A loop phenylalanine marked the binding site on the hydrogenase 3 maturation protease HycI, the target of a 71-residue minibinder. All structures and binding effects described here were computed, not measured.

Target sequence: MKKLVLTVGNELMGDDAAGPLLAKLLEKNPLSNWEVIDGGTTPENYLYRIREMRPDLVLVVDAADMNLPPGSIRLIPPEAIGEHLLMTTHNLPLTYLIRALREFVPQVYLLGIQPRDVLFGLPAFIGVKKAVATVYEKLKQGDLNFDTL

Starting binder: SEEDVREMARLMVDLKNAGTFRLRKSYSFQISELVEKVFGKERQREILRKLAVGYLKSPEEAVRVFREEMQ

The predicted pose of the binder on its target:
């Protein structure tokens, strides 16, 4: 089974760096059965690469306002994606990204990390950094047992 | 340019008045893009940090910092 983490976010934008921080952690500490792509603010640019990679599972990781305590981690079901997806790239809502991935990836999941603040130029909140570390450790253990939103 | 300064001033006020994470993310992203346009990618992180320090005082202070860095 080939698994991919596709992160989304802007490292210059406070807690919107959650995805990029996870990507950096995975790049510096590779896991044998997980690939990583830092999709940045234009994750749709990687659809061709992901198609060629032929992963069996893609976990999309993004900062998401879920109205939860900062640092909360949730799998976001498709029916909850609607209004939350306006927090991603300018060009393509996450709904379209997930639909495009599902055309050729058997399993696609969205994992949201609750931000405290998304402000240019500031570092990520420590609670968000701890959430990223928790996600990494669960991936290392082969564990996708996250609470669902 | 003075057009860039006016755009930054508008974005800083819009950011201050933003009532949702979605709007704050959108305005912050537009500020980041304008900084890249004016100063280039190499200076973007440095300038954004300076603007953020100014913004925490006021939108007007952030705009003053932006103008000073353009000189």
């Amino acid at each position: 089974m080939k698994k991919l983490v596709l992160t989304v976010g802007n490292e210059l934008m406070g807690d919107d760096a959650a995805g990029p921080l996870l990507a950096k952690l995975l790049e510096k500490n590779p896991l044998s059965n997980w690939e990583v792509i830092d999709g940045g603010t234009t994750p749709e640019n990687y659809l061709y690469r992901i198609r060629e990679m032929r992963p069996d599972l893609v976990l999309v990781v993004d900062a998401a306002d879920m109205n939860l305590p900062p640092g909360s981690i949730r799998l976001i079901p498709p029916e909850a994606i609607g209004e939350h997806l306006l927090m991603t790239t300018h060009n393509l809502p996450l709904t379209y990204l997930i639909r495009a991935l599902r055309e050729f990836v058997p399993q696609v999941y969205l994992l949201g990390i609750q931000p405290r603040d998304v402000l240019f130029g500031l570092p990520a909140f420590i609670g968000v950094k701890k959430a990223v570390a928790t996600v990494y450790e669960k991936l290392k253990q082969g564990d996708l047992n996250f609470d669902t939103l | 340019s003075e057009e860039d300064v006016r755009e930054m001033a508008r974005l800083m006020v819009d950011l201050k008045n933003a009532g949702t994470f979605r709007l704050r993310k959108s305005y912050s992203f537009q500020i980041s893009e304008l900084v890249e346009k004016v100063f280039g990618k190499e200076r973007q992180r440095e300038i954004l940090r300076k603007l953020a320090v100014g913004y925490l005082k006021s939108p007007e202070e952030a705009v003053r910092v932006f103008r000073e860095e353009m000189q």

Three binder helices initially surrounded this residue, target Phe120. Below, target residues are marked as such, and all others belong to the binder. Each round began from the current lead, at first the starting design, and was compared with it; only mutations from rounds that improved on it were carried forward.

## Round 1

The predicted outcome of lysine in place of Phe21 and tyrosine in place of Ile31 was a large loss of binding. The original residues, both in helix 2, had touched target Asp65 and Phe120, respectively. The variant could not be placed reliably, leaving the cause unresolved.

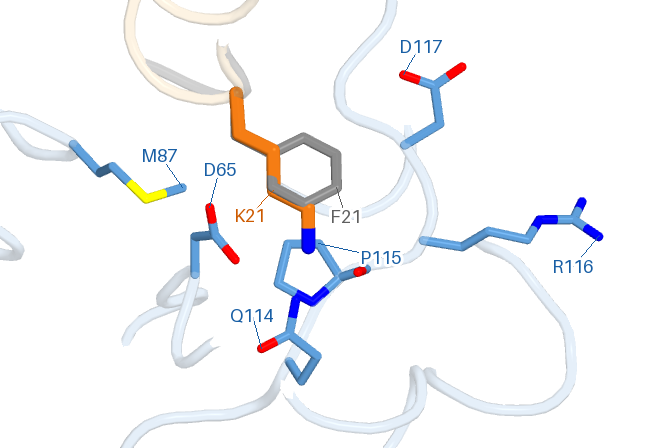
Lysine in place of Phe21, overlaid on the earlier pose near target Asp65, with the old side chain gray, the new orange and target residues blue. Throughout, dashed lines are the polar contacts of just the one model drawn; the text counts only contacts that most of the models share.

## Round 2

Glutamate in place of Gln44 and lysine in place of Arg45 were examined together. Predicted binding was diminished. Both helix 3 positions still touched target Leu12, but the salt bridge from Arg45 to target Glu11 disappeared. That loss, or the added negative charge, may have been responsible.

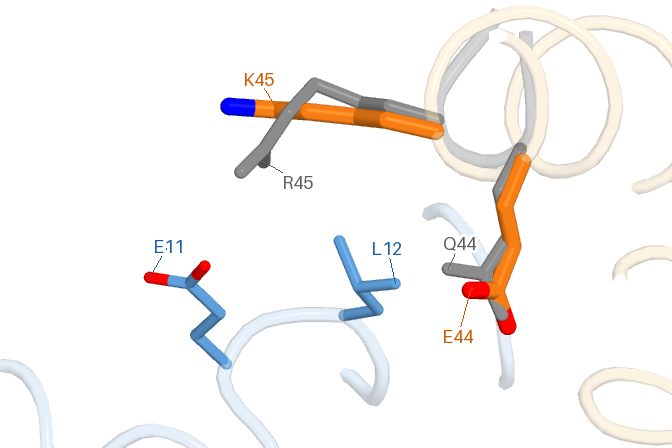
Glutamate in place of Gln44 and lysine in place of Arg45, with target Glu11 and Leu12.

## Round 3

The variant with valine in place of Leu51 and threonine in place of Tyr55 showed a large loss in computed affinity. Both shorter helix 3 residues still reached target Phe120, but position 55 lost target Leu119. Together they probably covered this hydrophobic loop less fully.

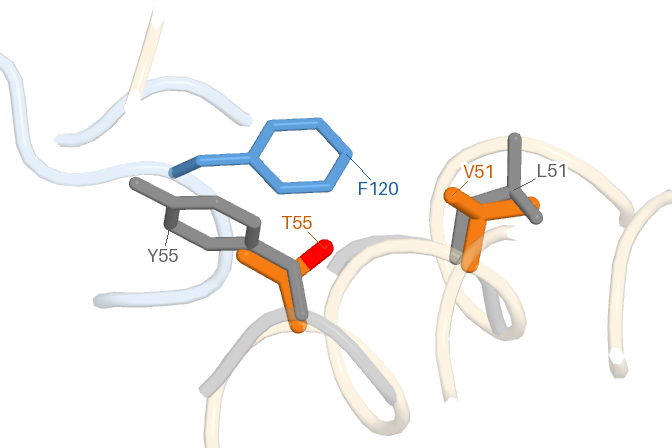
Valine in place of Leu51 and threonine in place of Tyr55 beside target Phe120, with the old binder overlaid on the new pose.

## Round 4

Glutamine in place of Ile31 with isoleucine in place of Gln44 was predicted to be strongly unfavorable for binding. Ile31 had rested against target Phe120, and Gln44 against target Leu12. No dependable complex emerged. A polar amide might suit the aromatic ring poorly, but neither mutation was tested alone.

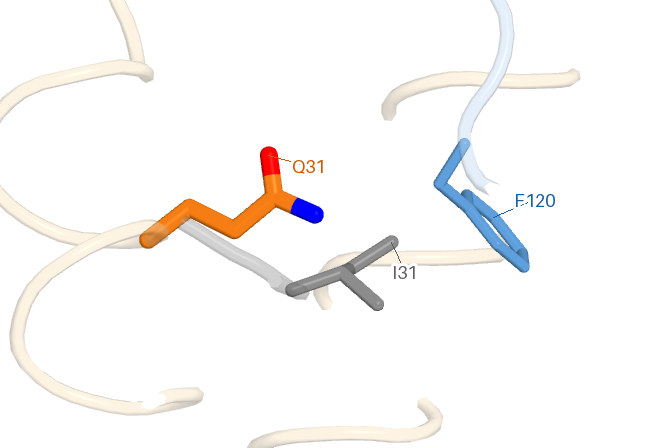
Glutamine in place of Ile31, overlaid on the earlier pose beside target Phe120.

## Round 5

According to the structural model, leucine in place of Ser28 greatly decreased binding. This helix 2 serine had touched target Met13 and hydrogen-bonded to the backbone of target Phe120. Leucine added contacts with target Val118 and Leu119 but lost the bond, suggesting that hydrophobic bulk could not replace a small polar residue here.

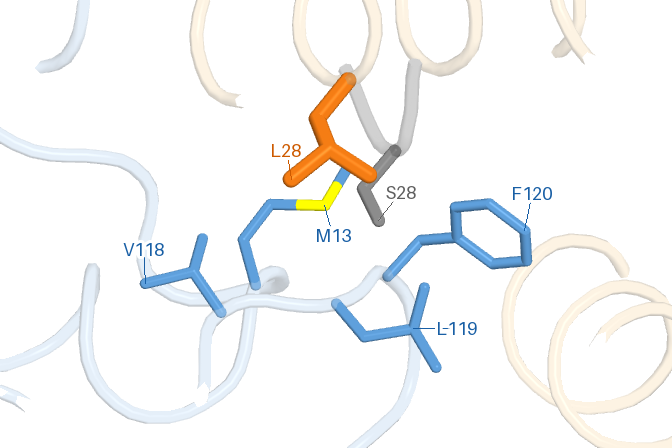
Leucine in place of Ser28, among target Met13, Val118, Leu119 and Phe120.

## Round 6

The outcome of leucine in place of Phe21 and histidine in place of Phe29 was a predicted gain in binding. Leu21 retained target Asp65 and also reached target Met87 and Asp117. Further along helix 2, His29 only grazed target Asn10 and Met13, whereas Phe29 had met target His90. Leucine may have fitted better than a rigid ring, although the contributions were not separated. This variant became the current lead.

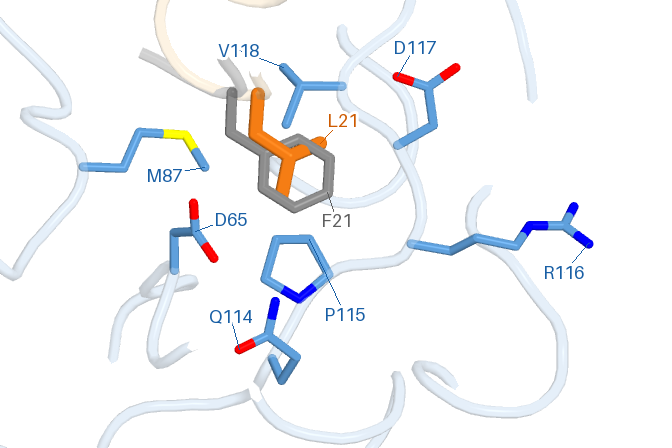
Leucine in place of Phe21, near target Asp65, Met87 and Asp117.

## Round 7

This round examined tyrosine in place of Arg24 and phenylalanine in place of Leu51. Modelled binding was sharply diminished. Tyr24, in helix 2, hydrogen-bonded to the backbone of target Val118 but gave up arginine's salt bridge to target Asp117. Phe51 still met target Phe120. Lost charge pairing or aromatic crowding could explain the decline.

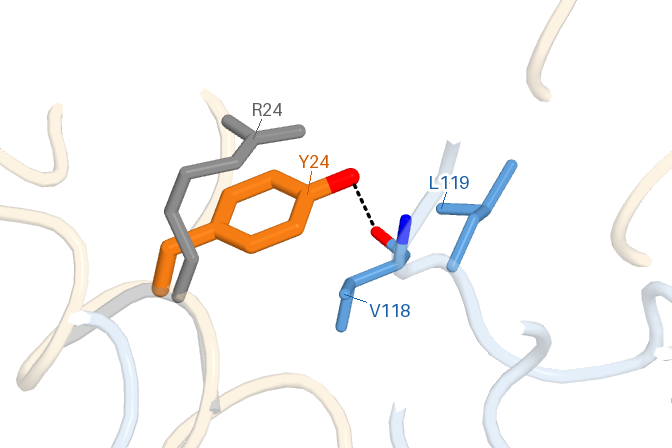
Tyrosine in place of Arg24 near target Val118 and Leu119, with the old binder overlaid on the new pose.

## Round 8

The variant carrying tryptophan in place of Ser28 and lysine in place of Arg45 showed a large loss in predicted affinity. Ser28 had bonded to the backbone of target Val118 and Phe120, and Arg45 had paired with target Glu11. The new binding geometry was uncertain, though tryptophan was plausibly too large for serine's space.

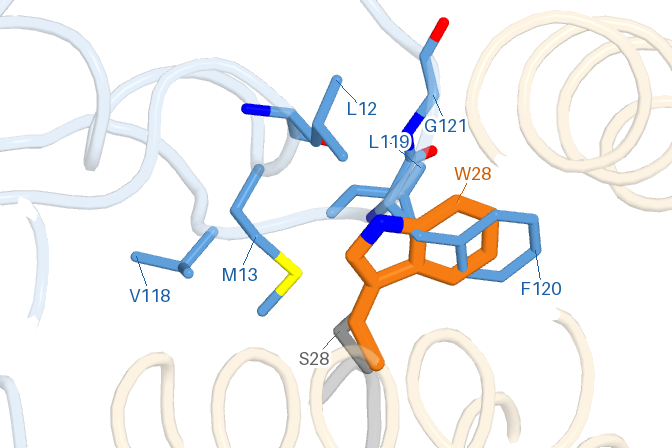
Tryptophan in place of Ser28, overlaid on the earlier pose near target Met13 and Phe120.

## Round 9

Leucine in place of Ser28, now alongside Leu21 and His29, was strongly unfavorable for computed binding. Both of serine's hydrogen bonds to the target backbone vanished, as did the salt bridge from Arg24 to target Asp117, consistent with bulk disturbing the fit of helix 2.

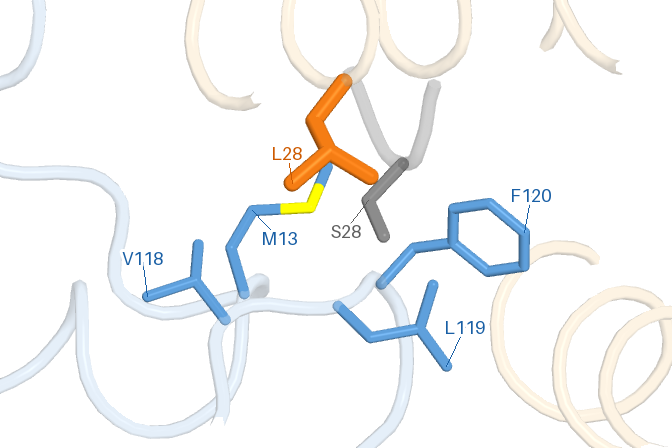
Leucine in place of Ser28, with target Met13, Val118, Leu119 and Phe120.

## Round 10

In the model, serine in place of Leu15 and threonine in place of Arg49 left binding about the same. Leu15, in helix 1, had lain against target Leu119 and Phe120, whereas serine merely brushed the former. Either residue at position 49, in helix 3, only skimmed target Gly121. Neither original side chain appeared essential.

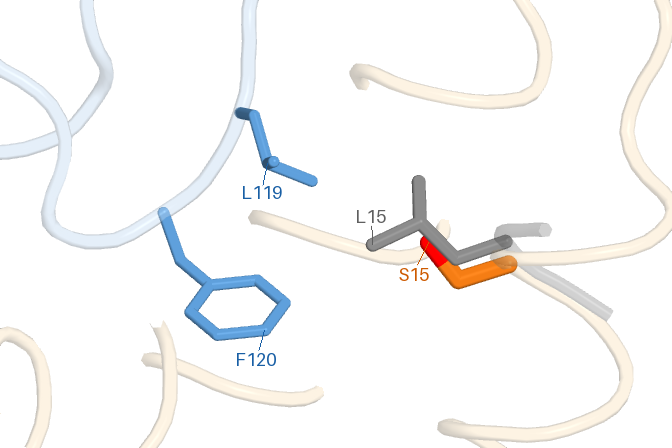
Serine in place of Leu15, near target Leu119 and Phe120.

## Round 11

The outcome of tyrosine in place of Arg22 and leucine in place of Lys25 was no real change in predicted binding. In helix 2, Tyr22 traded a hydrogen bond to the backbone of target Leu86 for contact with target Thr88. Leu25 lost lysine's salt bridge to target Asp16 and hydrogen bond to target Thr88, but reached target Met13. New packing may have offset the lost polar interactions.

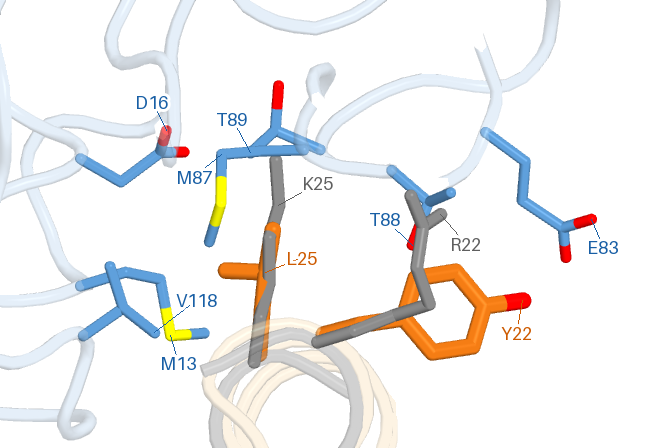
Tyrosine in place of Arg22 and leucine in place of Lys25, near target Met13, Asp16 and Thr88.

## Round 12

Arginine in place of Lys25 was examined next. Computed binding was diminished. Arginine formed salt bridges with target Asp16 and Asp62, yet Leu21 and Arg24 lost their packing against target Asp117. The larger charged group may have unsettled its neighbors.

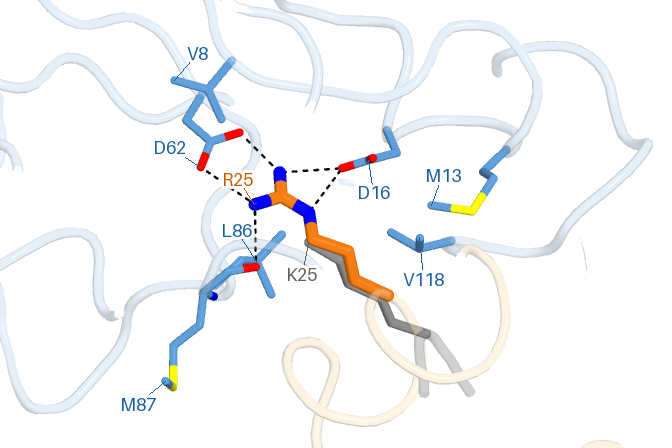
Arginine in place of Lys25, near target Asp16, Asp62 and Met87.

## Round 13

The variant with valine in place of Leu21 showed a large loss in modelled affinity. Valine kept target Asp65 but lost target Met87 and Asp117, probably because its shorter, beta-branched side chain could not span that surface.

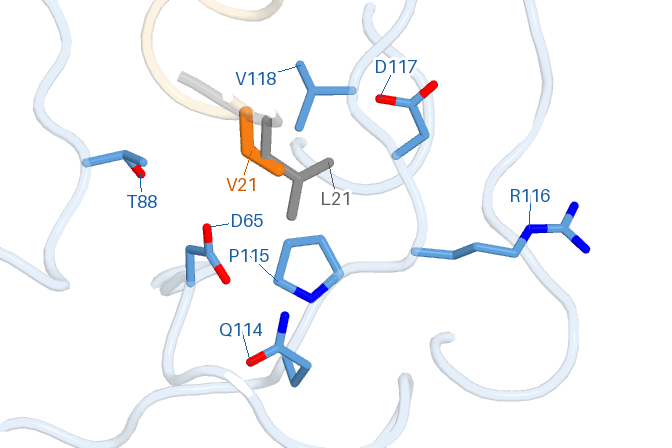
Valine in place of Leu21, near target Asp65, Pro115 and Asp117.

## Round 14

Glycine in place of Tyr55 was predicted to be unfavorable for binding. Tyrosine's contacts with target Leu119 and Phe120 disappeared, and Ser28 lost its hydrogen bond to the latter. The ring probably helped seat the binder on this loop.

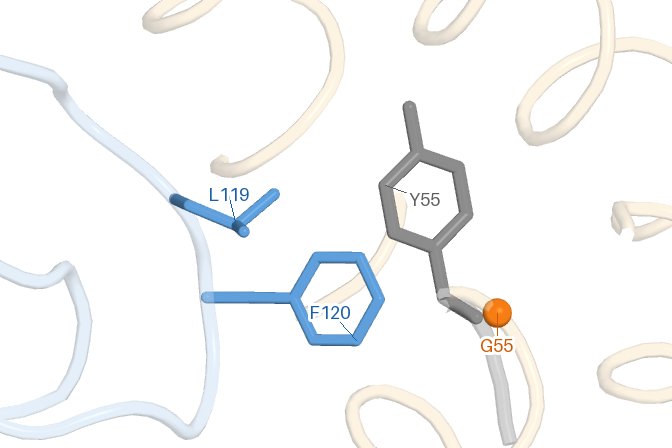
Glycine in place of Tyr55, with target Leu119 and Phe120.

## Round 15

According to the model, isoleucine in place of Leu21 and asparagine in place of Ser28 greatly decreased binding. Ile21 gained target Pro115 but, like valine, lost target Met87 and Asp117. Asn28 preserved both backbone hydrogen bonds but no longer nestled against target Phe120. Beta-branching, asparagine's extra size or both could have been responsible.

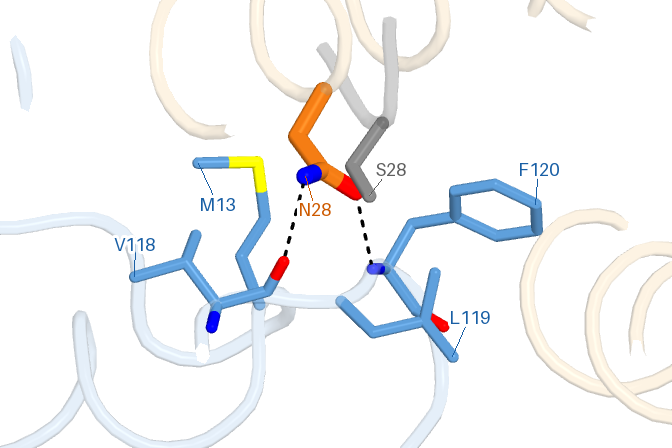
Asparagine in place of Ser28, among target Met13, Val118, Leu119 and Phe120.

## Round 16

The predicted outcome of leucine in place of Ala52 was a gain in binding. This helix 3 position kept target Phe120, Gly121 and Leu122 and added target Leu119, suggesting that leucine filled spare room against the hydrophobic loop. This variant became the current lead.

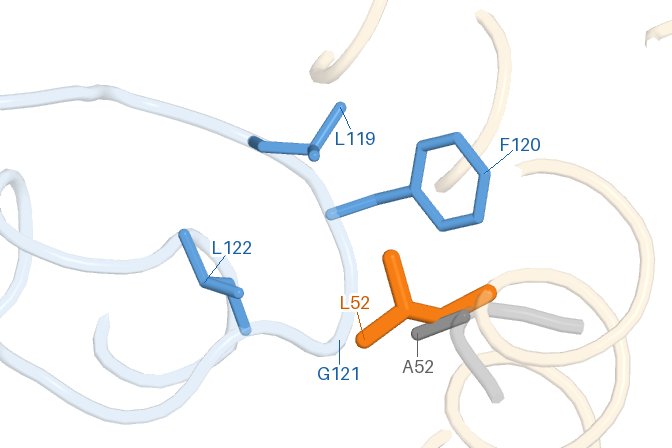
Leucine in place of Ala52, beside target Leu119, Phe120, Gly121 and Leu122.

## Round 17

Phenylalanine in place of Leu15 was examined. Predicted binding was greatly diminished. The ring still touched target Leu119 and Phe120, but Ser28 lost its contact with the former and its hydrogen bond to the latter. Extra bulk may have shifted the binder against the loop.

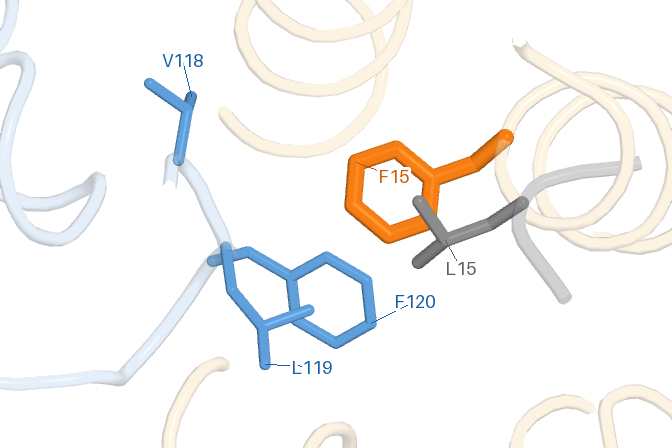
Phenylalanine in place of Leu15, near target Val118, Leu119 and Phe120.

## Final design and target preferences

The best design carried Leu21, His29 and Leu52. Its interface was confidently modelled, and its predicted binding far exceeded that of the start.

Final binder: SEEDVREMARLMVDLKNAGTLRLRKSYSHQISELVEKVFGKERQREILRKLLVGYLKSPEEAVRVFREEMQ

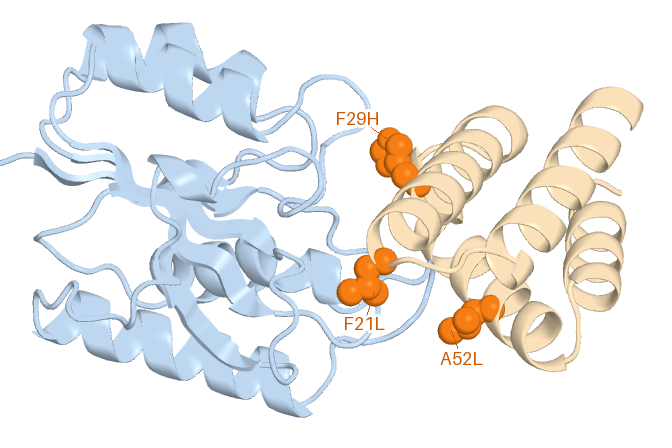
The final complex, with the target pale blue, the binder pale orange and side chains differing from the start as orange spheres.

The predictions favored a hydrophobic enclosure for target Phe120, built from Met12, Leu15, Ile31, Leu48, Leu51, Leu52 and Tyr55. Size mattered locally: leucine surpassed alanine at position 52 and tyrosine was preferred at 55, while position 15 tolerated serine in a double mutant but disfavored phenylalanine. On helix 2, they favored a small serine at 28, hydrogen-bonded to the target backbone, and leucine at 21. His29 was never assessed alone.

Around this core, the preferred design paired Arg24 with target Asp117, Lys25 with target Asp16 and Arg45 with target Glu11. Support for the two arginines came only from double mutants, and leucine could replace Lys25 when accompanied by Tyr22. The predictions argued against enlarging Ser28, beta-branched residues at 21, arginine at 25 and trimming Tyr55.